The target was the flagellar protein FliJ from Sphingomonadales, possibly represented here by a single domain. The site lay along its helices and mixed nonpolar side chains with charged and polar ones.

Target sequence: MKTPYDGAMRVQQREIDDVRVAISVQVSQLVQIENNRAEVEAAMEREARIAAGDILFSSHAYVERMCAQRARLREDQAVVDAQLGRLRNKAMAAYSSFKAIESAADSFRTEAERARENAEQAQLDDRSATAFALGRGPVRRRSP

Starting design, a 63-residue minibinder: MSSRFRKRLKEYLILFVFLFVISSNVSDDEKEEVLEILEEILKKLDGDDSSDDVEELKKFVLN

Modelled complex:
Amino acid sequence: MKTPYDGAMRVQQREIDDVRVAISVQVSQLVQIENNRAEVEAAMEREARIAAGDILFSSHAYVERMCAQRARLREDQAVVDAQLGRLRNKAMAAYSSFKAIESAADSFRTEAERARENAEQAQLDDRSATAFALGRGPVRRRSP
Amino acid sequence: MSSRFRKRLKEYLILFVFLFVISSNVSDDEKEEVLEILEEILKKLDGDDSSDDVEELKKFVLN
């Protein structure tokens, strides 16, 4: 059954979908950052093993660059995490608005169904009264 | 992949599917299919700990 709230619900669903897509973009970035962090950690472990087995092979400049890259990835992760926090809050607000509209639509459908049922009962009662007044209808049996 | 990262990823995947189901006019059969896929992904991420979270999501989306 259609309600006067159907258009507003579709608008709200579009807003929820936009937030969902934005979340997926940020999650993809978070996964990429985590993969890059794992690569840096593996590279630093390999360097540590090489240095332990051959002291002439250790490179201070390489380790310094790896530490800097690790720090940058941590900063990038913090930025993405903050954005995901904002998107989660936006999603909850959009969901709350959608639920309020959905509740109004449900109330409208319930009241419309009751009005239809009441009108149908009134029509049945009116048909019985008309038939009795004209003397044409069967006598209605009384129920206990 | 750290335990903390897996937990956050799980939470965002559940949120993603929740928002997808709400924003889409999909049938109850399609909702069930999406929830089964989510449960499979979560098992790969975190083992059997995810089943309660999926059951909570089912309550909200399948009524």
């Amino acid at each position: 059954m259609k309600t006067p709230y159907d258009g507003a619900m579709r608008v709200q669903q579009r807003e929820i979908d936009d937030v969902r897509v934005a979340i997926s973009v940020q999650v993809s970035q978070l996964v990429q950052i985590e993969n890059n962090r794992a690569e840096v950690e593996a590279a630093m472990e390999r360097e540590a093993r090489i240095a332990a087995g051959d002291i002439l092979f250790s490179s201070h400049a390489y380790v310094e660059r790896m530490c800097a890259q690790r720090a940058r990835l941590r900063e990038d992760q913090a930025v993405v995490d903050a954005q995901l926090g904002r998107l989660r809050n936006k999603a909850m607000a959009a969901y709350s608005s959608f639920k309020a509209i959905e509740s109004a639509a449900d109330s409208f459908r319930t009241e419309a169904e009751r009005a239809r049922e009441n009108a149908e009962q009134a029509q049945l009662d009116d048909r019985s009264a008309t038939a009795f007044a004209l003397g044409r209808g069967p006598v209605r049996r009384r129920s206990p | 992949m750290s335990s903390r990262f897996r937990k956050r990823l799980k939470e965002y995947l559940i949120l993603f599917v929740f928002l997808f189901v709400i924003s889409s006019n999909v049938s109850d059969d399609e909702k069930e299919e999406v929830l089964e896929i989510l449960e499979e992904i979560l098992k790969k991420l975190d083992g059997d700990d995810s089943s309660d979270d999926v059951e909570e999501l089912k309550k909200f989306v399948l009524n």

All structures and binding changes were computed, and none was checked by experiment. Every swap was made in the binder, and each trial was compared with the parent sequence, meaning the best design up to that point.

## Trial 1: positions 5 and 20

Phe5Ser with Phe20Tyr gave a much poorer predicted binder. In the binder's first helix, Phe5 had lain against target Leu30, Val31 and Glu34, and Phe20 against target Arg20. The variant could not be placed reliably on the target. Serine probably left the leucine and valine uncovered, although the hydroxyl added at position 20 may also have mattered.

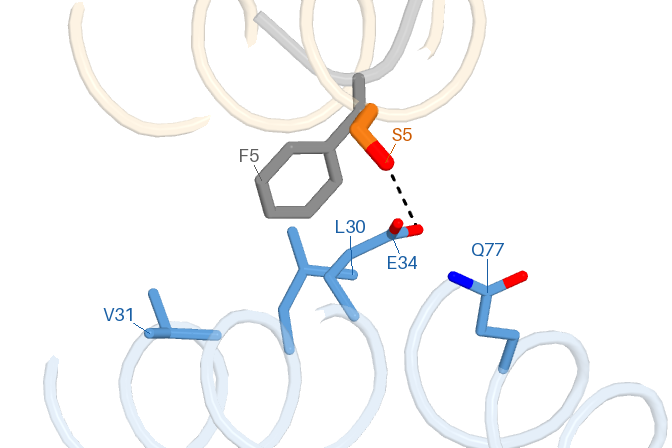
Phe5Ser beside target Leu30, Val31, Glu34 and Gln77, with the old side chain in gray, the new one in orange and target residues in blue. These views use one predicted model apiece and draw its polar contacts as dashes; the text counts only contacts that most of the models share.

## Trial 2: positions 18 and 25

Phe18Met and Asn25Asp left predicted binding essentially unchanged. Phe18 had touched target Tyr95, whereas Met18 found no consistent partner. In the loop after the first helix, the similarly shaped Asp25 preserved the hydrogen bond from Asn25 to target Gln13. The aromatic contact therefore seemed dispensable, but neither swap was kept.

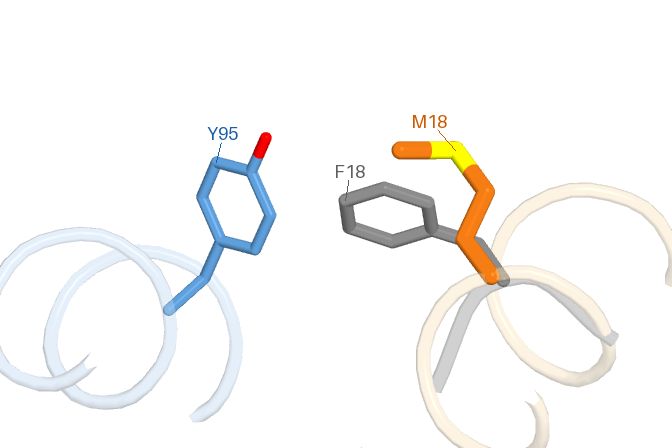
Phe18Met beside target Tyr95.

## Trial 3: positions 16 and 60

Phe16Tyr and Phe60Met were predicted to strengthen binding. Tyr16 retained the phenylalanine's contacts with target Arg20 and Ser24 and added a hydrogen bond to Arg20. Position 60, in the third helix, only grazed target Tyr95 before and after. A ring able both to lie along the arginine and to hydrogen-bond with it was the likelier source of the gain, though the swaps were not separated. Both entered the parent sequence.

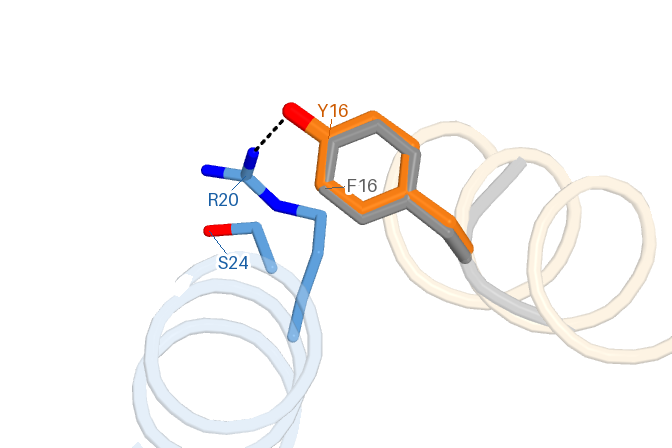
Phe16Tyr with target Arg20 and Ser24.

## Trial 4: positions 19 and 20

Leu19Lys together with Phe20Ile was predicted to weaken binding sharply. Leu19 had sat among target Ile16, Ala91 and Arg20, with Phe20 also against that arginine. No dependable complex emerged. Lysine would have brought a positive charge into largely nonpolar surroundings next to an arginine, while isoleucine removed a flat ring, and either could have contributed.

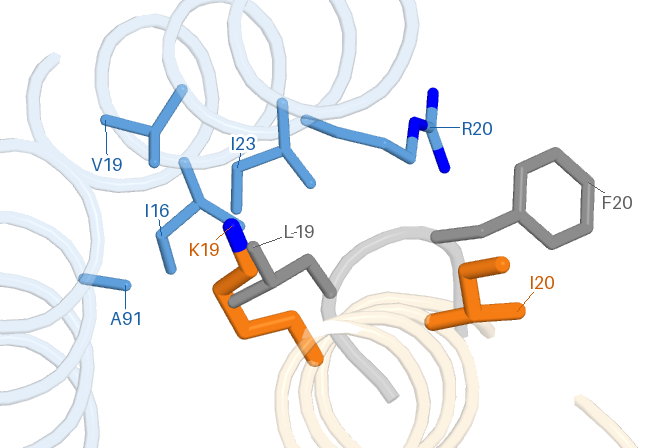
Leu19Lys and Phe20Ile near target Ile16, Val19, Arg20, Ile23 and Ala91.

## Trial 5: positions 5 and 23

The variant carrying Phe5Lys and Ser23Tyr was a far poorer predicted binder. Phe5 had covered target Leu30, Val31 and Glu34, and the small Ser23 had fitted beside target Gln13, Ile16 and Asp17. The variant's position on the target was uncertain. Lysine might have paired with Glu34 but was probably a poor cover for the nonpolar residues, and tyrosine may have been too bulky for the serine's place.

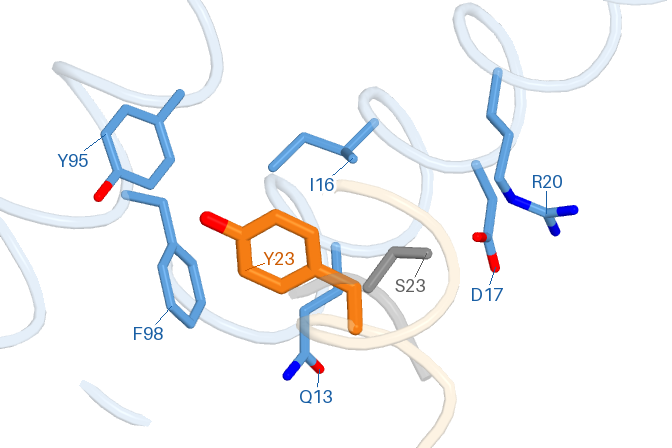
Ser23Tyr near target Gln13, Ile16, Asp17, Arg20, Tyr95 and Phe98.

## Trial 6: positions 15 and 19

With Leu15Val and Leu19Arg, predicted binding weakened greatly. The leucines lay a helical turn apart, Leu15 against target Ile23 and Arg88, and Leu19 against target Ile16, Arg20 and Ala91. No trustworthy arrangement was found for the variant. Valine is shorter and less suited to a helix, and arginine, like the earlier lysine, may have been costly to bury.

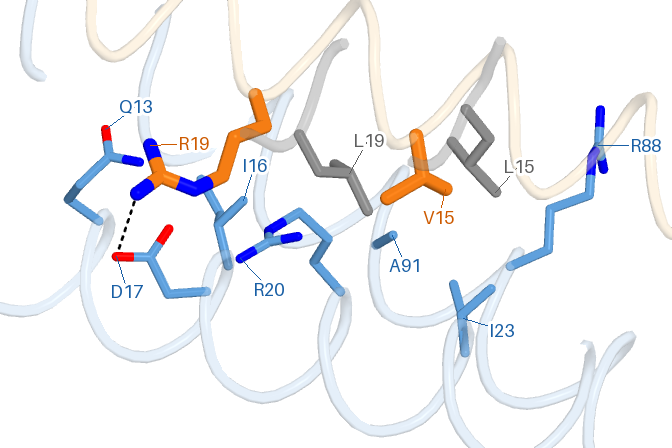
Leu15Val and Leu19Arg near target Ile16, Arg20, Ile23, Arg88 and Ala91.

## Trial 7: positions 12 and 19

Tyr12Phe plus Leu19Pro produced a much poorer predicted binder. Tyr12 had rested on target Val27 and Leu84, and the variant had no well-defined binding mode. Phenylalanine removed only a hydroxyl. Proline was the more plausible cause, since it both gave up the leucine's reach toward target Ile16 and Ala91 and lacked the backbone hydrogen that a helix needs.

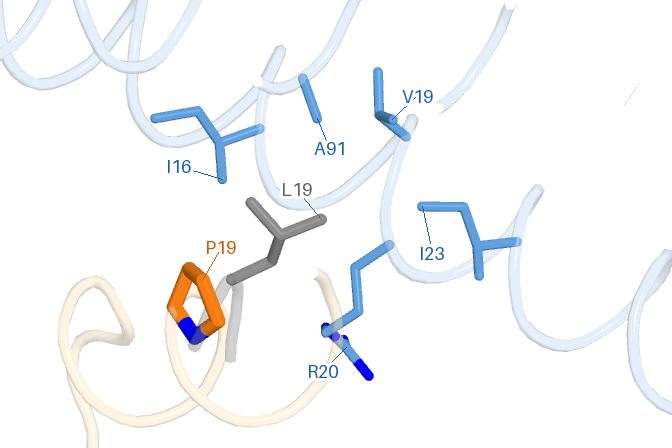
Leu19Pro near target Ile16, Val19, Arg20, Ile23 and Ala91, with the variant superimposed on the parent's pose.

## Trial 8: positions 11 and 19

Glu11Phe and Leu19Met were predicted to weaken binding substantially. Phe11 leaned on target Arg88, which Glu11 had only brushed. Met19 kept the leucine's partners and also reached target Val19. Elsewhere, binder Arg8 moved against target Asp81, but Tyr12 lost target Val27, and Ser23 lost target Gln13 and Asp17. The local contacts did not explain the decline, which may have reflected a shift of the whole helix.

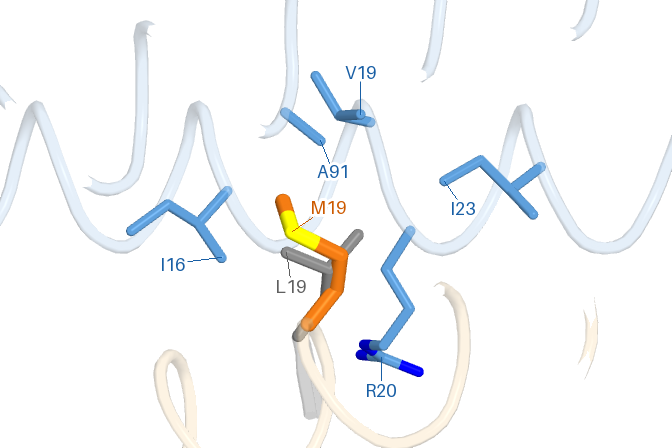
Leu19Met among target Ile16, Val19, Arg20, Ile23 and Ala91.

## Trial 9: positions 12 and 18

Tyr12Leu combined with Phe18Met gave a better predicted binder. Leu12 kept the tyrosine's contacts with target Val27 and Leu84 and added Ile23 and Gln26. Met18 now spanned target Ala91, Met92 and Tyr95, where phenylalanine had met only Tyr95. Binder Ser2 gained hydrogen bonds to target Glu34, and Arg4 a salt bridge to target Asp81, while Leu15, Tyr16 and Ser23 shed some contacts.

Because Met18 had brought no gain in trial 2, the smaller leucine may have let the helix settle into a fit that methionine could exploit. Leu12 was never tested alone, however. Both swaps were carried into the parent sequence.

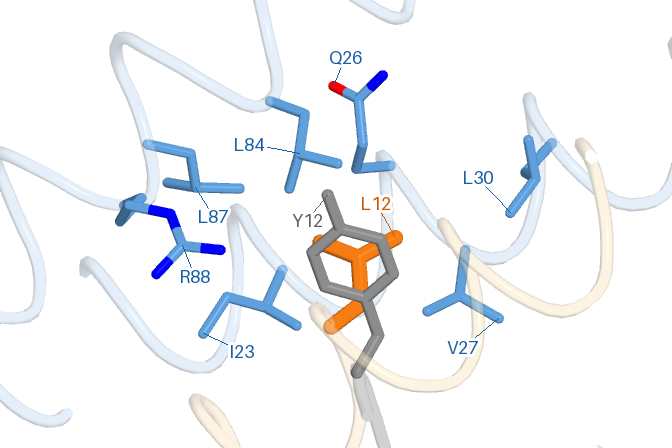
Tyr12Leu among target Ile23, Gln26, Val27, Leu30, Leu84, Leu87 and Arg88.

## Trial 10: positions 15 and 20

Leu15Asp and Phe20Glu made a poorer predicted binder. Asp15 turned the leucine's nonpolar contact with target Arg88 into a salt bridge and still touched target Ala91. Glu20 lay against target Arg20, as phenylalanine had, without forming a salt bridge. Binder Glu11 exchanged its packing against target Leu84 for Arg88, and Leu19 reached target Tyr95. Matching the arginines' charge apparently did not repay the loss of nonpolar surface.

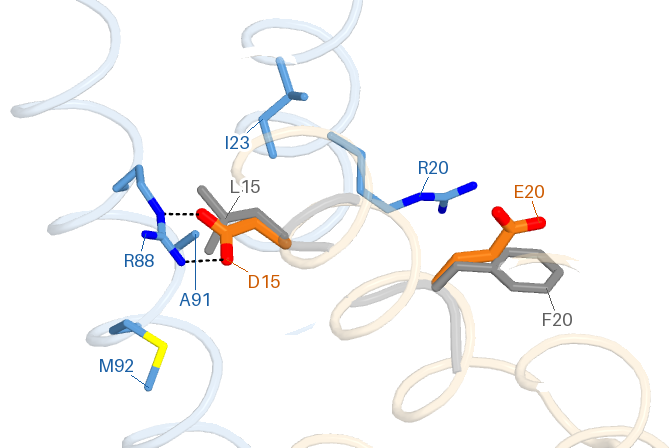
Leu15Asp and Phe20Glu with target Arg20, Ile23, Arg88, Ala91 and Met92.

## Trial 11: positions 12 and 20

Predicted binding became far weaker with Leu12Lys and Phe20Tyr. Leu12 had nestled among target Ile23, Gln26, Val27 and Leu84, which offered no acidic partner for a lysine. The variant could not be docked with any certainty. Burial of that charge was a likely cause, but Tyr20, facing the position of target Arg20, had also appeared in trial 1 and could not be cleared.

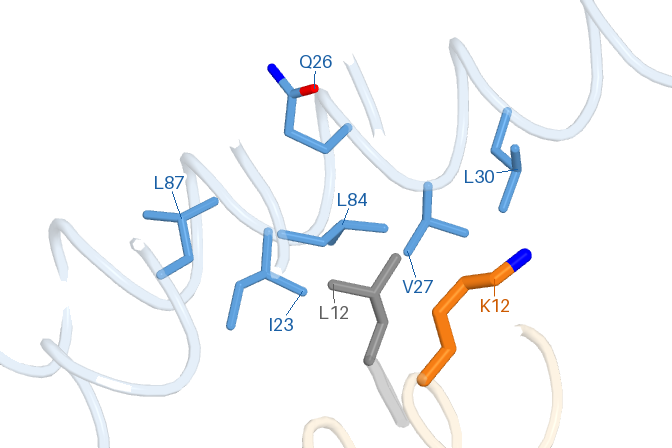
Leu12Lys near target Ile23, Gln26, Val27, Leu30, Leu84 and Leu87.

## Trial 12: positions 5 and 16

Phe5Leu with Tyr16Ile was a markedly poorer predicted binder. Leu5 held target Leu30 but fell short of Val31 and Glu34. Ile16 held target Ile23 but lost both the packing and the hydrogen bond with Arg20. Binder Ser2 also lost its bonds to target Glu34, and Ile22 left target Ile16. New contacts from Met1 to target Glu34, and from Leu9 and Leu12 to target Leu30, did not compensate. Aliphatic side chains seemed to lack the reach of the rings they replaced.

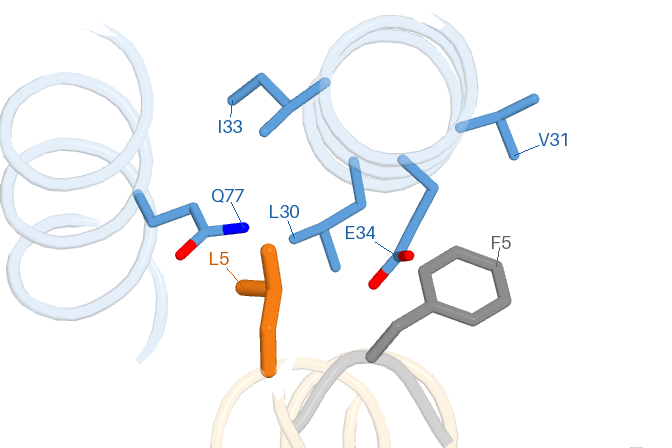
Phe5Leu beside target Leu30, Val31, Ile33, Glu34 and Gln77.

## Trial 13: positions 16 and 22

Tyr16Phe and Ile22Phe were predicted to weaken binding severely. Phe16 touched target Ile23 but no longer engaged Arg20. Phe22 kept target Tyr95 and lost Ile16 and Phe98. Binder Ser23 gained hydrogen bonds to target Gln13 and Arg20, while at the far end Arg4 lost its salt bridge and Ser2 a hydrogen bond. The result agreed with a useful hydroxyl at position 16, although an ill-fitting ring at position 22 could equally have displaced the helix.

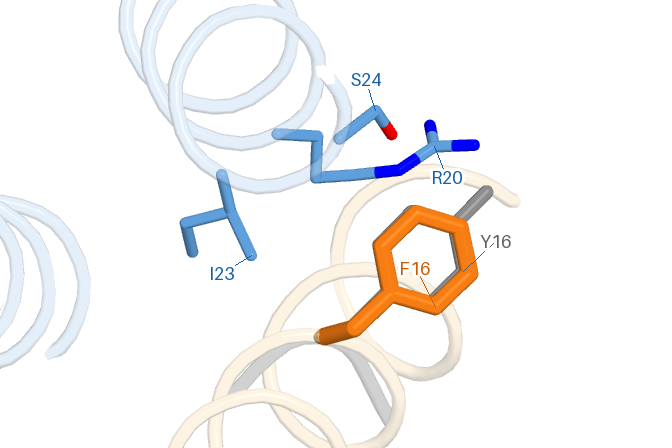
Tyr16Phe with target Arg20, Ile23 and Ser24.

## Trial 14: positions 1 and 55

Met1Pro and Glu55Asp had no clear effect on predicted binding. The binder's first residue only skimmed target Glu34 in either form, and position 55, in the third helix, made no lasting contact with the target. Both presumably lay too far out to matter, and the parent sequence was retained.

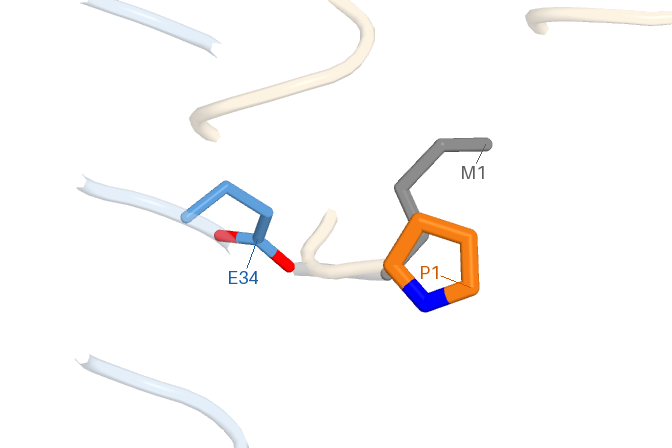
Met1Pro beside target Glu34.

## Trial 15: positions 15 and 19

Leu15Phe paired with Leu19Ala gave a far poorer predicted binder. Leu15 had lain against target Arg88 and Ala91, and Leu19 had filled the space among target Ile16, Val19, Arg20 and Ala91. The variant lacked a reliable placement. Alanine probably left a cavity that a larger ring one turn away could not fill, and that ring may itself have crowded the interface.

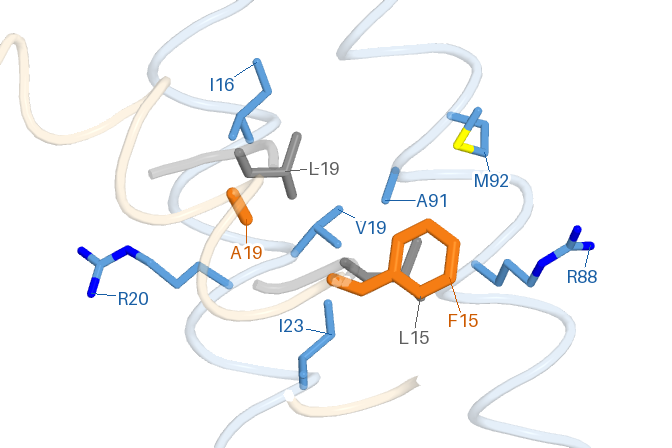
Leu15Phe and Leu19Ala near target Ile16, Val19, Arg20, Ile23, Arg88, Ala91 and Met92.

## Trial 16: positions 4 and 22

Arg4Ser and Ile22Val were predicted to weaken binding. Ser4 gave up the arginine's salt bridge to target Asp81 and its contact with Gln77. Val22 stayed on target Tyr95 and met Lys99 but, like Phe22, lost Ile16 and Phe98. Binder Leu19 picked up target Tyr95. Either the missing charge pair or the shorter side chain at position 22 could have accounted for the decline.

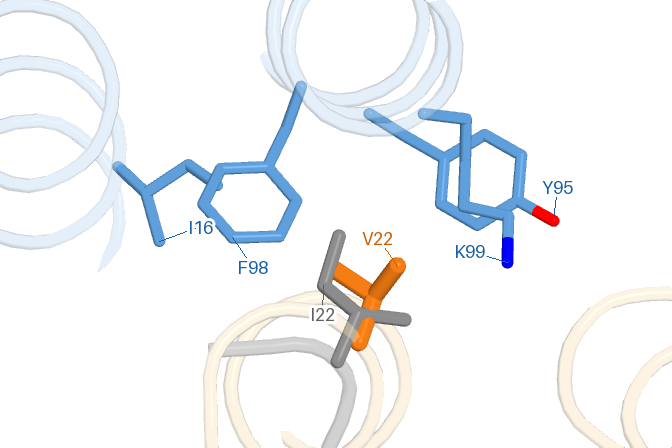
Ile22Val with target Ile16, Tyr95, Phe98 and Lys99.

## Trial 17: positions 4 and 11

Arg4Asn with Glu11Ser was neither a better nor a poorer predicted binder. Asn4 lost target Gln77 and Asp81, and Ser11 still touched target Leu84 but lost the glutamate's salt bridge to Arg88. These charge pairs thus appeared to contribute little, which pointed to Ile22Val as the likelier cause in trial 16. Neither swap was adopted.

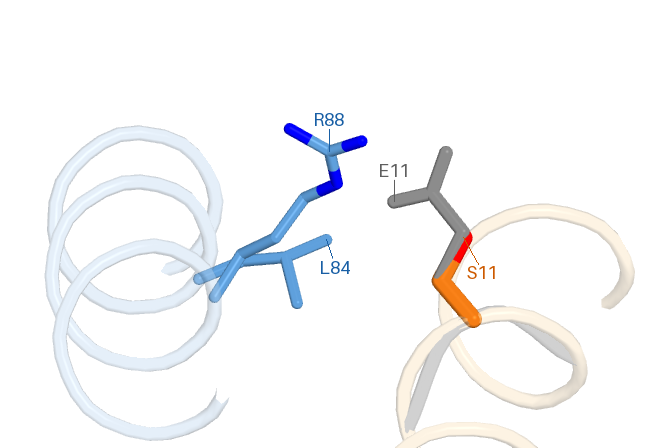
Glu11Ser with target Leu84 and Arg88.

## The final design and the target's preferences

The best design came from trial 9 and carried Tyr12Leu, Phe16Tyr, Phe18Met and Phe60Met. It was a much better predicted binder than the starting design, and its interface was modelled with confidence.

Final sequence: MSSRFRKRLKELLILYVMLFVISSNVSDDEKEEVLEILEEILKKLDGDDSSDDVEELKKMVLN

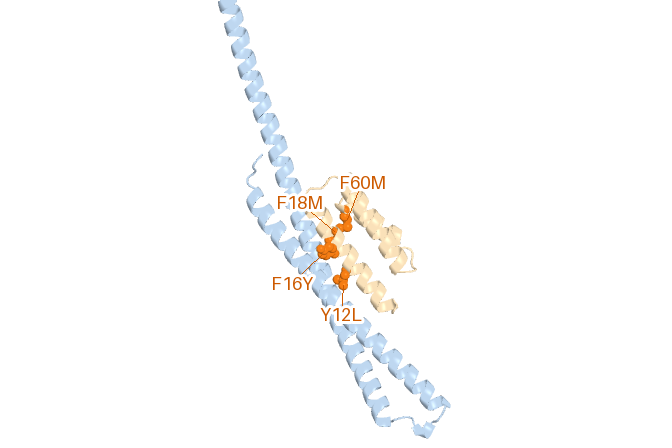
The final complex, with the target in pale blue, the binder in pale orange and side chains that differ from the start as orange spheres.

Because swaps came in pairs, preferences at single positions remained inferences. The predictions favored a mostly nonpolar face on the binder's first helix, with side chains closely matched in size to the target. This meant a large ring at position 5 over target Leu30 and Val31, and leucines at position 12 between target Val27 and Leu84, at 15 against target Arg88 and Ala91, and at 19 beside target Ile16 and Ala91. Isoleucine at 22 bridged target Ile16, Tyr95 and Phe98.

Target Arg20 was best served by a hydrogen-bonding tyrosine at position 16, with phenylalanine at 20. Methionines at 18 and 60 lay against target Met92 and Tyr95 in the final model. Binder Arg8 paired with target Asp81 but was never varied, whereas positions 1, 4, 11, 25 and 55 tolerated some change.

The predictions argued against charges at binder positions 5, 12, 15 and 19, smaller side chains at 5, a change of size at 22, bulk at 23 and proline within the binding helix. Every variant that replaced Leu19, even with methionine, was a much poorer predicted binder. Overall, they favored close nonpolar fit over additional salt bridges.